A phenylalanine on a beta strand of the target lay in the midst of the binding site, with helix residues to one side and several lysines around it. The target was a ubiquitin-like domain-containing protein from a sea star (Asteroidea), possibly just one domain of it, and the binder was a nanobody. All structures and changes in binding were computational predictions, never confirmed by measurement.

Target sequence: MSEQVPKQSTDVKDKSNDQILVKVRGQDNSIIQFKIKKGTPFRKLMCAYCEKQGVQLDIMRFRFDGVAIGHNDTPRSIDIEDDDTIEAYMPQTGGQWSRH

Starting nanobody: EVQLVESGGGVVQPGGSLRLSCAASGSVFRLSNMAWYRQAPGKQRELVALIDIRGRIESADSVKGRFTISRVNAKDTVYLQMNSLRPEDTALYYCYMELLGTGFSILYWGQGTLVTVSS

Here is the predicted structure of the unmutated complex.
């Protein structure tokens, strides 16, 4: 996707090489914004997100453009672009899970 | 858990001064680059000034010599001293925190404090 319509959300331009802005949207539509290098695995970003939500990483799922994202994926490996959004969700289960 | 609370905005006459403050919660201020951004109606949000964890400062050309960013780590607070205010400085001013991690950063925004410069 090469064309961007001007947006009124956060327009924090990153002048650093290899870094992009990534938003993570929760099921409640809350958004946390990150900067991440294109070659950096998402694991630490996902851990930081889960810490802020008070849940364990192993119960949270992440997807981009409808496709599940693994902890070892990188922005480059999934071809995510600057200012794109990752969706985070907890799959519905009948079982127990940790809130920490 | 991290919250940024801006204060110090208001209405001032041209040539006047204001001091904005932004207090950060969550005990991560010292690990963060801090900045002020502003957004006037119909315009894109723009960087006003940034102060990194080492105290290095960058400022927009439009405010150099008039605005000074500073930080006091012991108070978890960043400030923007605005002098010689002009009507063009009227905007909603946002506190911004970039919490530094390894290979990534978490970005936080305040809700904004309104500065109006009018006669």
């Amino acid at each position: 996707m090469s064309e961007q319509v001007p947006k009124q959300s956060t327009d924090v331009k990153d002048k650093s090489n290899d870094q992009i802005l990534v938003k993570v949207r929760g099921q409640d539509n809350s958004i946390i914004q990150f900067k991440i290098k294109k070659g950096t695995p998402f694991r630490k970003l996902m851990c930081a997100y889960c810490e802020k939500q008070g849940v364990q990483l192993d119960i949270m799922r992440f997807r981009f453009d409808g496709v599940a994202i693994g902890h070892n994926d990188t922005p480059r490996s999934i071809d995510i672009e600057d200012d794109d959004t990752i969706e985070a969700y907890m799959p519905q289960t009948g079982g127990q899970w940790s809130r920490h | 858990e991290v919250q940024l609370v801006e204060s110090g905005g208001g209405v001032v006459q041209p040539g006047g001064s204001l001091r904005l403050s932004c207090a950060a919660s969550g005990s991560v201020f010292r690990l963060s680059n801090m900045a002020w951004y502003r957004q006037a109606p119909g315009k894109q949000r723009e960087l006003v000034a940034l102060i990194d964890i080492r105290g290095r400062i960058e400022s927009a050309d439009s405010v150099k010599g008039r605005f000074t960013i500073s930080r006091v780590n012991a108070k978890d607070t960043v400030y923007l001293q605005m002098n010689s205010l002009r009507p063009e400085d009227t905007a909603l001013y946002y506190c911004y925190m970039e919490l530094l991690g390894t290979g990534f950063s978490i970005l936080y925004w305040g809700q904004g404090t309104l500065v109006t410069v009018s006669s």

Numbering ran sequentially along each chain, not by an antibody scheme. That phenylalanine was the target's Phe34, and the nanobody's CDR3 loop ran alongside its strand, joined to it by backbone hydrogen bonds. Each mutant was made from, and compared with, the working design, meaning the best nanobody so far.

The first mutant combined G103D, F104T and Y108G in CDR3. Gly103 had formed a backbone hydrogen bond with the target's Lys37, Phe104 had rested against its Phe34, Ile36, Lys44 and Ala48, and Tyr108 against its Lys52. The combination was predicted to be severely damaging, and no reliable binding arrangement emerged. Removing two aromatic rings probably cost much hydrophobic contact, though no single substitution could be blamed.

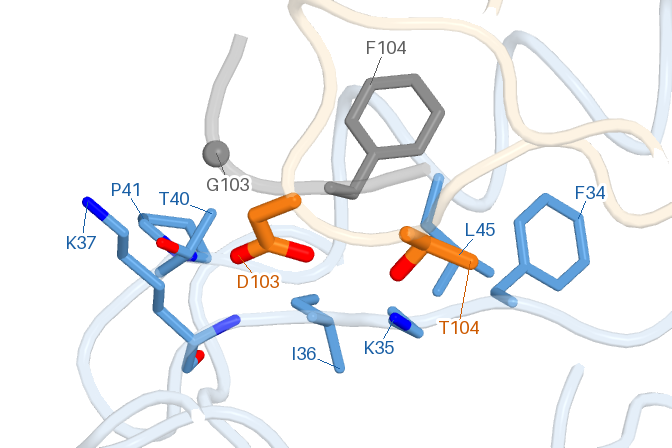
F104T and G103D overlaid on the earlier pose near target Phe34, Ile36 and Lys37, with old side chains gray, new ones orange and target residues blue. Only one of the repeated predictions is pictured each time, with dashes for its possible hydrogen bonds; only those that persist from model to model count as bonds in the text.

Y96N, L107Q and Y108M replaced CDR3 residues that had touched the target's Val12, its Gln33 to Lys35 stretch and its Lys52, respectively. The prediction was damaging. Gln107 kept the backbone bond to target Gln33 and contact with Lys35, but Asn96 and Met108 found no lasting partners. The nanobody shifted and its Glu98 lost a salt bridge to target Lys35, suggesting a generally looser fit.

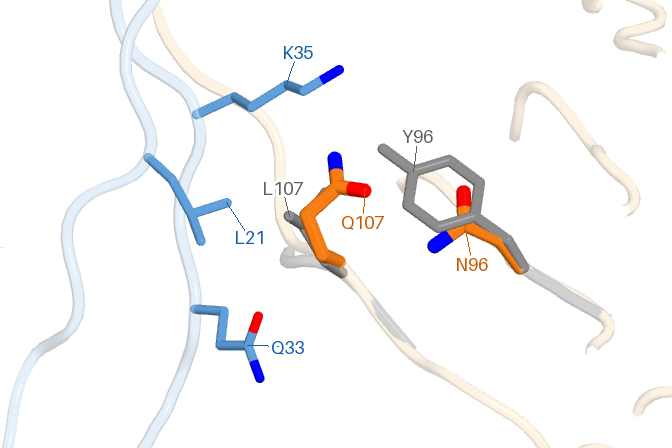
L107Q and Y96N with target Leu21, Gln33 and Lys35, the old binder overlaid on the new pose.

G103E and L107Y altered the glycine bonded to target Lys37 and the leucine lying across target Gln33, Phe34 and Lys35. Together they were predicted to be highly damaging. The complex could not be modelled with confidence, perhaps because tyrosine was too bulky for the leucine's place.

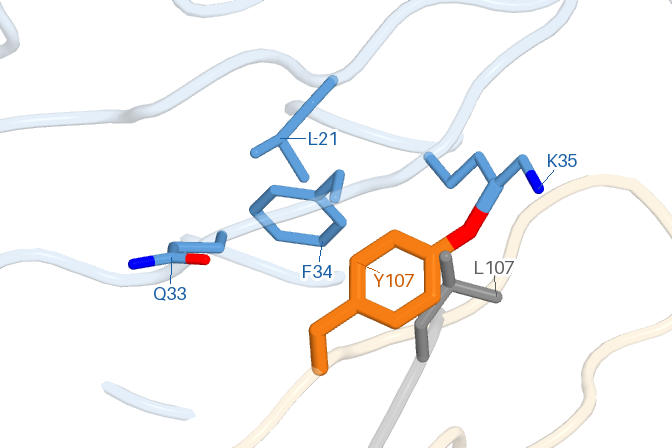
L107Y beside target Leu21, Gln33, Phe34 and Lys35.

F104W enlarged the ring that sat between the target's strand residues Phe34 and Ile36 and its helix residues Lys44 and Ala48. This was predicted to be tolerated, with no clear gain, and was not kept. Tryptophan reached the same residues, so the site apparently accepted a larger aromatic. As the pose adjusted, a backbone hydrogen bond from Gly103 to target Thr40 appeared, while the Glu98 salt bridge was lost.

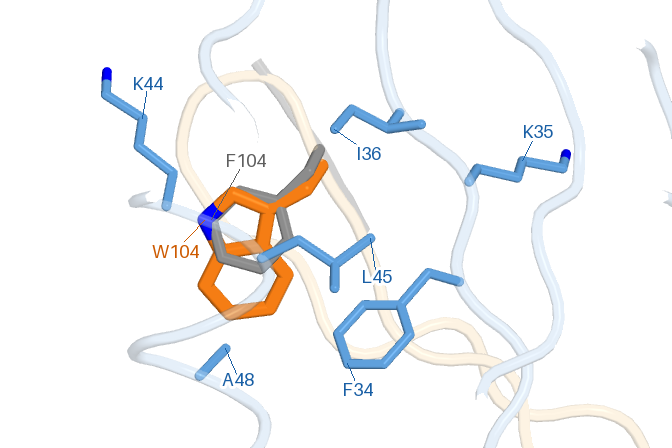
F104W among target Phe34, Ile36, Lys44 and Ala48.

F104H, I106L and Y108W changed the same phenylalanine, an isoleucine touching target Phe34, and the tyrosine against target Lys52. The set was predicted to be severely damaging and yielded no dependable complex. Histidine's smaller, more polar ring was a plausible cause, but was not tested alone.

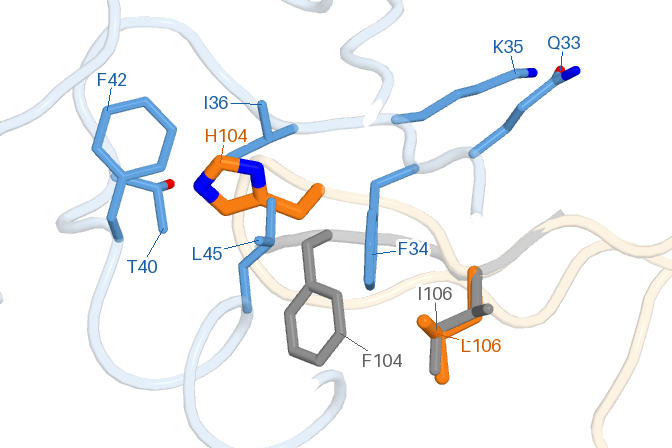
F104H and I106L overlaid on the earlier pose near target Phe34, Ile36 and Leu45.

F104N, by itself, put a small amide in place of the ring against target Phe34 and Ile36. It too was predicted to be very damaging, leaving the nanobody without a well-defined position. Asparagine presumably could not cover the hydrophobic surface that phenylalanine and tryptophan both had.

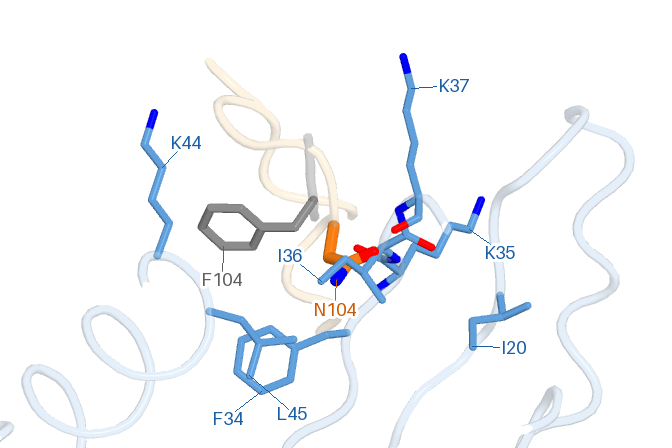
F104N overlaid on the earlier pose near target Phe34, Ile36, Lys44 and Leu45.

F104S was paired with S105Q, at a serine whose backbone had bonded to target Lys35. A strongly damaging effect was predicted, again without a trustworthy pose. Given the asparagine result, losing the ring at 104 might have been enough.

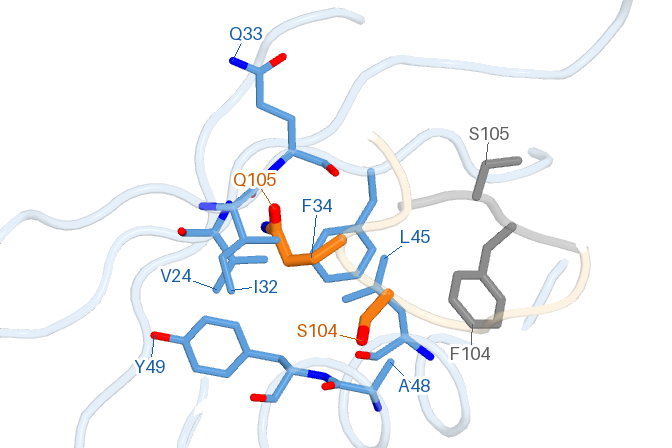
F104S and S105Q overlaid on the earlier pose near target Phe34, Leu45 and Ala48.

L107W exchanged only the leucine that had bonded to the target's Gln33 backbone and lain along its strand. It was predicted to be severely damaging, and the model settled on no convincing complex. As with tyrosine, a large ring may have obstructed the close pairing of the backbones.

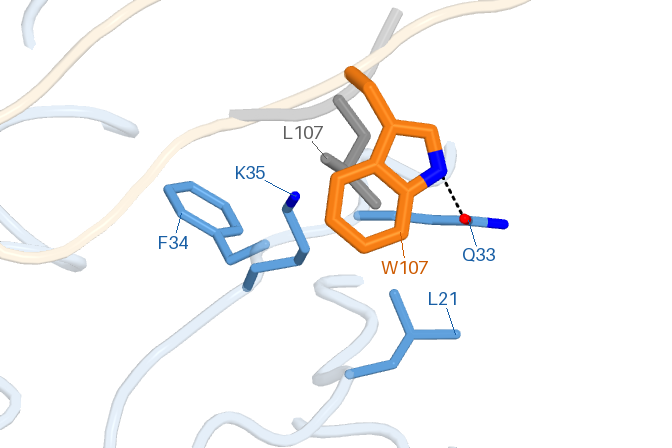
L107W beside target Leu21, Gln33, Phe34 and Lys35.

S105F placed a ring on the residue whose contact had been a backbone bond to target Lys35. The prediction was again highly damaging, with no credible binding mode. Although that bond did not involve the side chain, its surroundings may have suited only a small one.

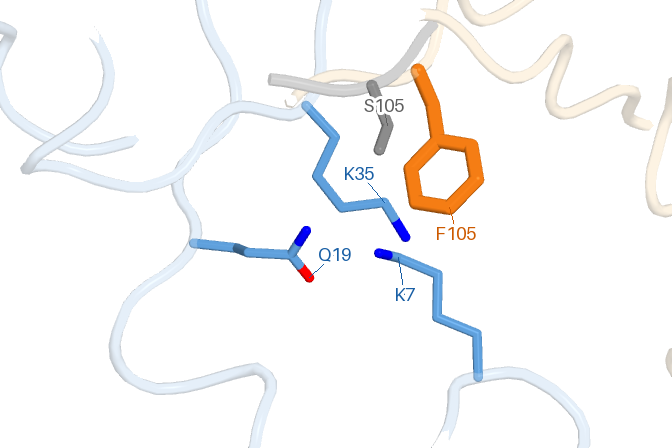
S105F near target Lys7, Gln19 and Lys35.

R54Y in CDR2 came with T102P in CDR3. Arg54 had made no lasting contact, and Thr102 had only grazed target Lys44. The pair was predicted to be advantageous and entered the working design. Pro102 settled against Lys44 and Tyr54 stayed clear of the target, while Gly103 lost its bond to target Lys37 as the pose moved. Proline may have stiffened the loop usefully, but the two effects were not separated.

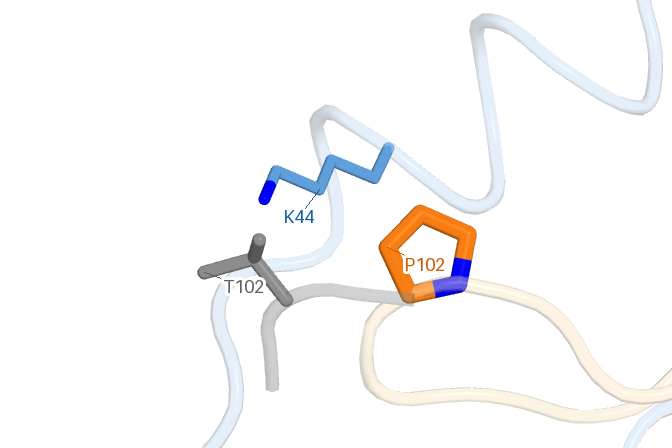
T102P next to target Lys44.

The next mutant carried R30A in CDR1 with G101F and G103D in CDR3. Arg30 and Gly101 had lacked steady partners, and Gly103 by then only brushed the target's Lys35 to Lys37 stretch and Thr40. These substitutions were predicted to be advantageous, and all were kept. Asp103 met target Thr40 and formed a salt bridge with Lys44, which Pro102 released; Ala30 and Phe101 made no stable contacts. Charge pairing was the likeliest explanation, though unproven. G103D had also been in the first mutant, a reminder that a combination's result need not apply to each member.

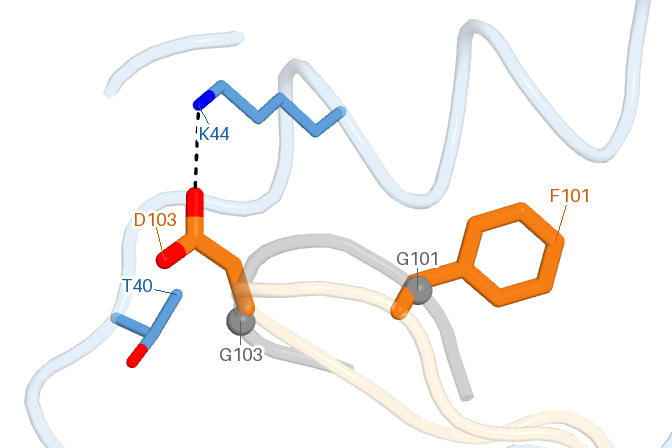
G103D and G101F with target Thr40 and Lys44.

Y96R replaced a tyrosine at the base of CDR3 that now made only glancing contact with target Lys35. Predicted to be advantageous, it joined the working design. Arg96 formed a salt bridge with target Asp14, despite lying near the like charge of Lys35. The pose shifted, bringing the nanobody's framework Tyr37 into a hydrogen bond with Asp14 and its Leu47 against target Lys13, while Leu107 left target Phe34. The arginine seemed to secure the target's N-terminal loop as a second contact area.

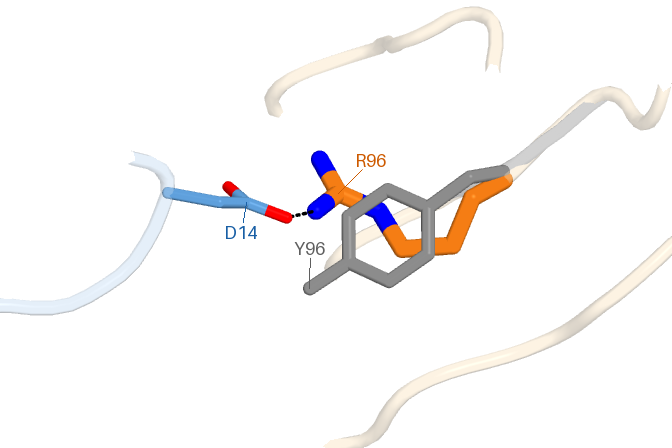
Y96R and target Asp14, the old binder overlaid on the new pose.

L50A shortened a CDR2 leucine that had leaned on target Val12. The substitution was predicted to be damaging. Alanine no longer reached the valine, and the framework contacts of Tyr37 with target Asp14 and Leu47 with target Lys13 vanished too. The leucine had probably helped hold that loop in place.

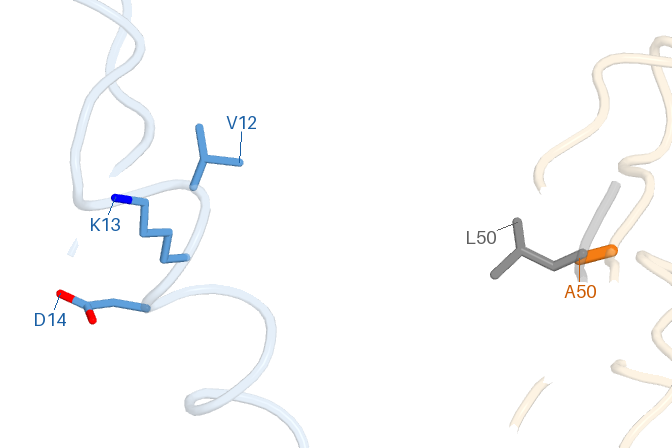
L50A near target Val12, Lys13 and Asp14.

E58I, R96S and D103E changed a CDR2 glutamate touching target Val12 and the residues bridging to target Asp14 and Lys44. Their joint effect was predicted to be damaging. Ile58 and Ser96 had no steady partners, and the same framework contacts were lost. Glu103 touched target Thr40 and Lys44 but formed no salt bridge. The missing charge pairs probably contributed.

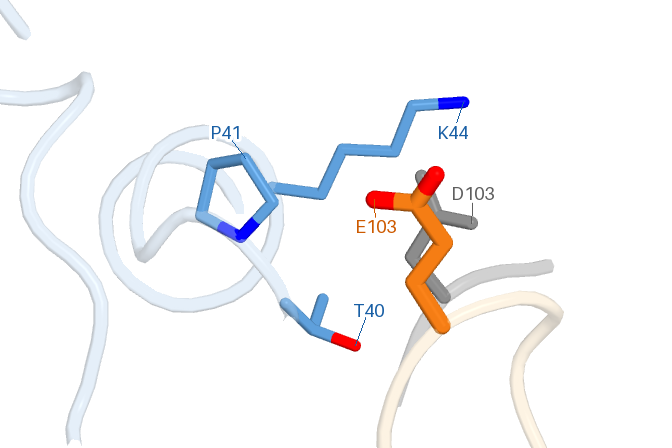
D103E with target Thr40, Pro41 and Lys44.

E58K reversed the charge beside target Val12, while R96Y returned the partner of target Asp14 to tyrosine. This mutant was also predicted to be damaging. Lys58 lost the valine, Tyr96 merely skimmed target Lys35, and the framework contacts again fell away. Undoing the earlier arginine gain could have explained this, leaving the lysine's share uncertain.

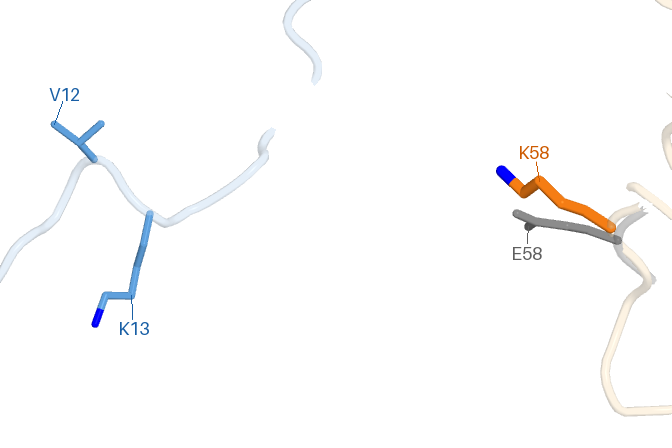
E58K near target Val12 and Lys13.

L50F and F104I altered the leucine on target Val12 and the ring that now touched target Leu45 as well as Phe34, Ile36, Lys44 and Ala48. The pair was predicted to be severely damaging. Phe50 still met Val12, but Ile104 no longer reached Lys44 or Ala48, and Tyr108 lost a hydrogen bond to target Lys52. Hydrophobicity without a ring's reach seemed insufficient at 104, although Phe50 may have shared the cost.

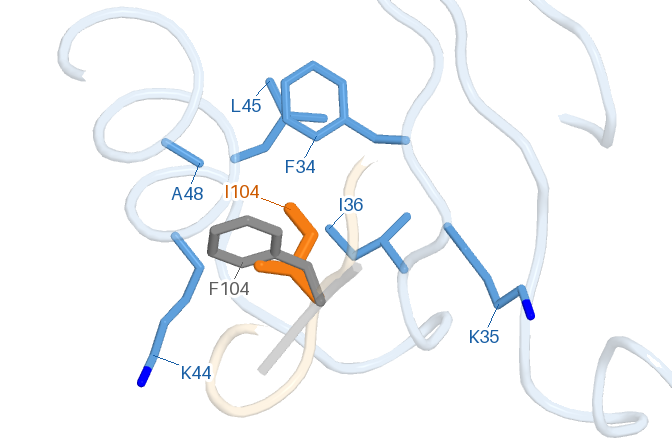
F104I among target Phe34, Ile36, Lys44, Leu45 and Ala48.

S105T added a methyl group to the serine paired with the target's Lys35 backbone. Small as it was, the substitution was predicted to be highly damaging. Threonine kept the bond and added contact with Lys35, and Leu107 gained target Leu21, but Arg96 lost its bridge to target Asp14 and Leu47 left target Lys13. Extra bulk may have disturbed the target's nearby loop, though the contacts did not fully explain so large a penalty.

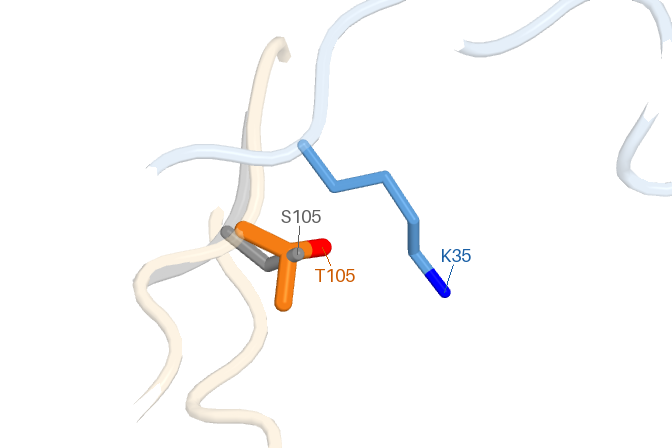
S105T beside target Lys35.

L107T put a shorter, polar residue in place of the leucine that bonded to and rested on target Gln33. It was predicted to be very damaging, with no reliable complex. Since large aromatics had also fared poorly here, both leucine's size and its nonpolar character probably mattered.

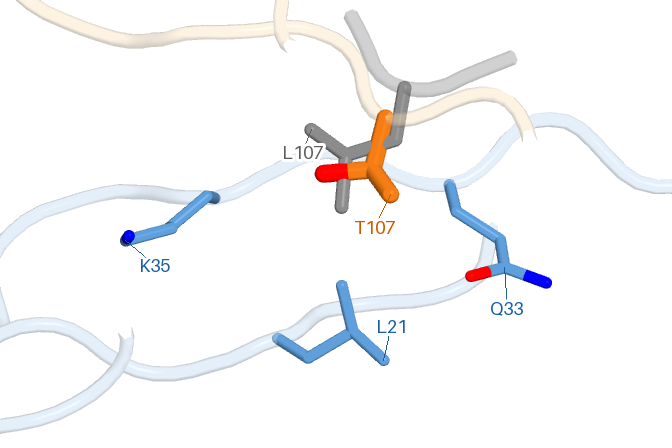
L107T near target Leu21, Gln33 and Lys35.

The best design overall carried R30A, R54Y, Y96R, G101F, T102P and G103D. It was predicted to bind far better than the starting nanobody, with a confidently modelled interface.

Final nanobody: EVQLVESGGGVVQPGGSLRLSCAASGSVFALSNMAWYRQAPGKQRELVALIDIYGRIESADSVKGRFTISRVNAKDTVYLQMNSLRPEDTALYYCRMELLFPDFSILYWGQGTLVTVSS

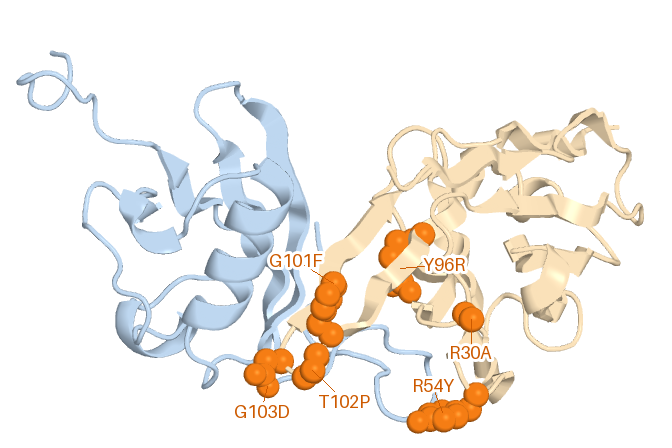
The whole final complex, with the target pale blue, the binder pale orange and side chains that differ from the start as orange spheres.

Against this target, the predictions favored a CDR3 paired backbone to backbone with the target's Gln33 and Lys35, with a large, nonpolar aromatic at 104 spanning target Phe34, Ile36 and the neighboring helix. Phenylalanine served there, and tryptophan did about as well. They favored a small serine at 105 and leucine at 107, while Ile106 on target Phe34 and Tyr108 on target Lys52 were retained without being tested alone.

Around this core, the preferred design matched charges: Asp103 with target Lys44, Glu98 with target Lys35 and Arg96 with target Asp14. Leu50, Leu47 and Tyr37 supported the target's loop from Val12 to Asp14. The predictions argued against small, polar or aliphatic residues at 104, added bulk at 105, large rings or threonine at 107, and trimming Leu50 or giving up Arg96.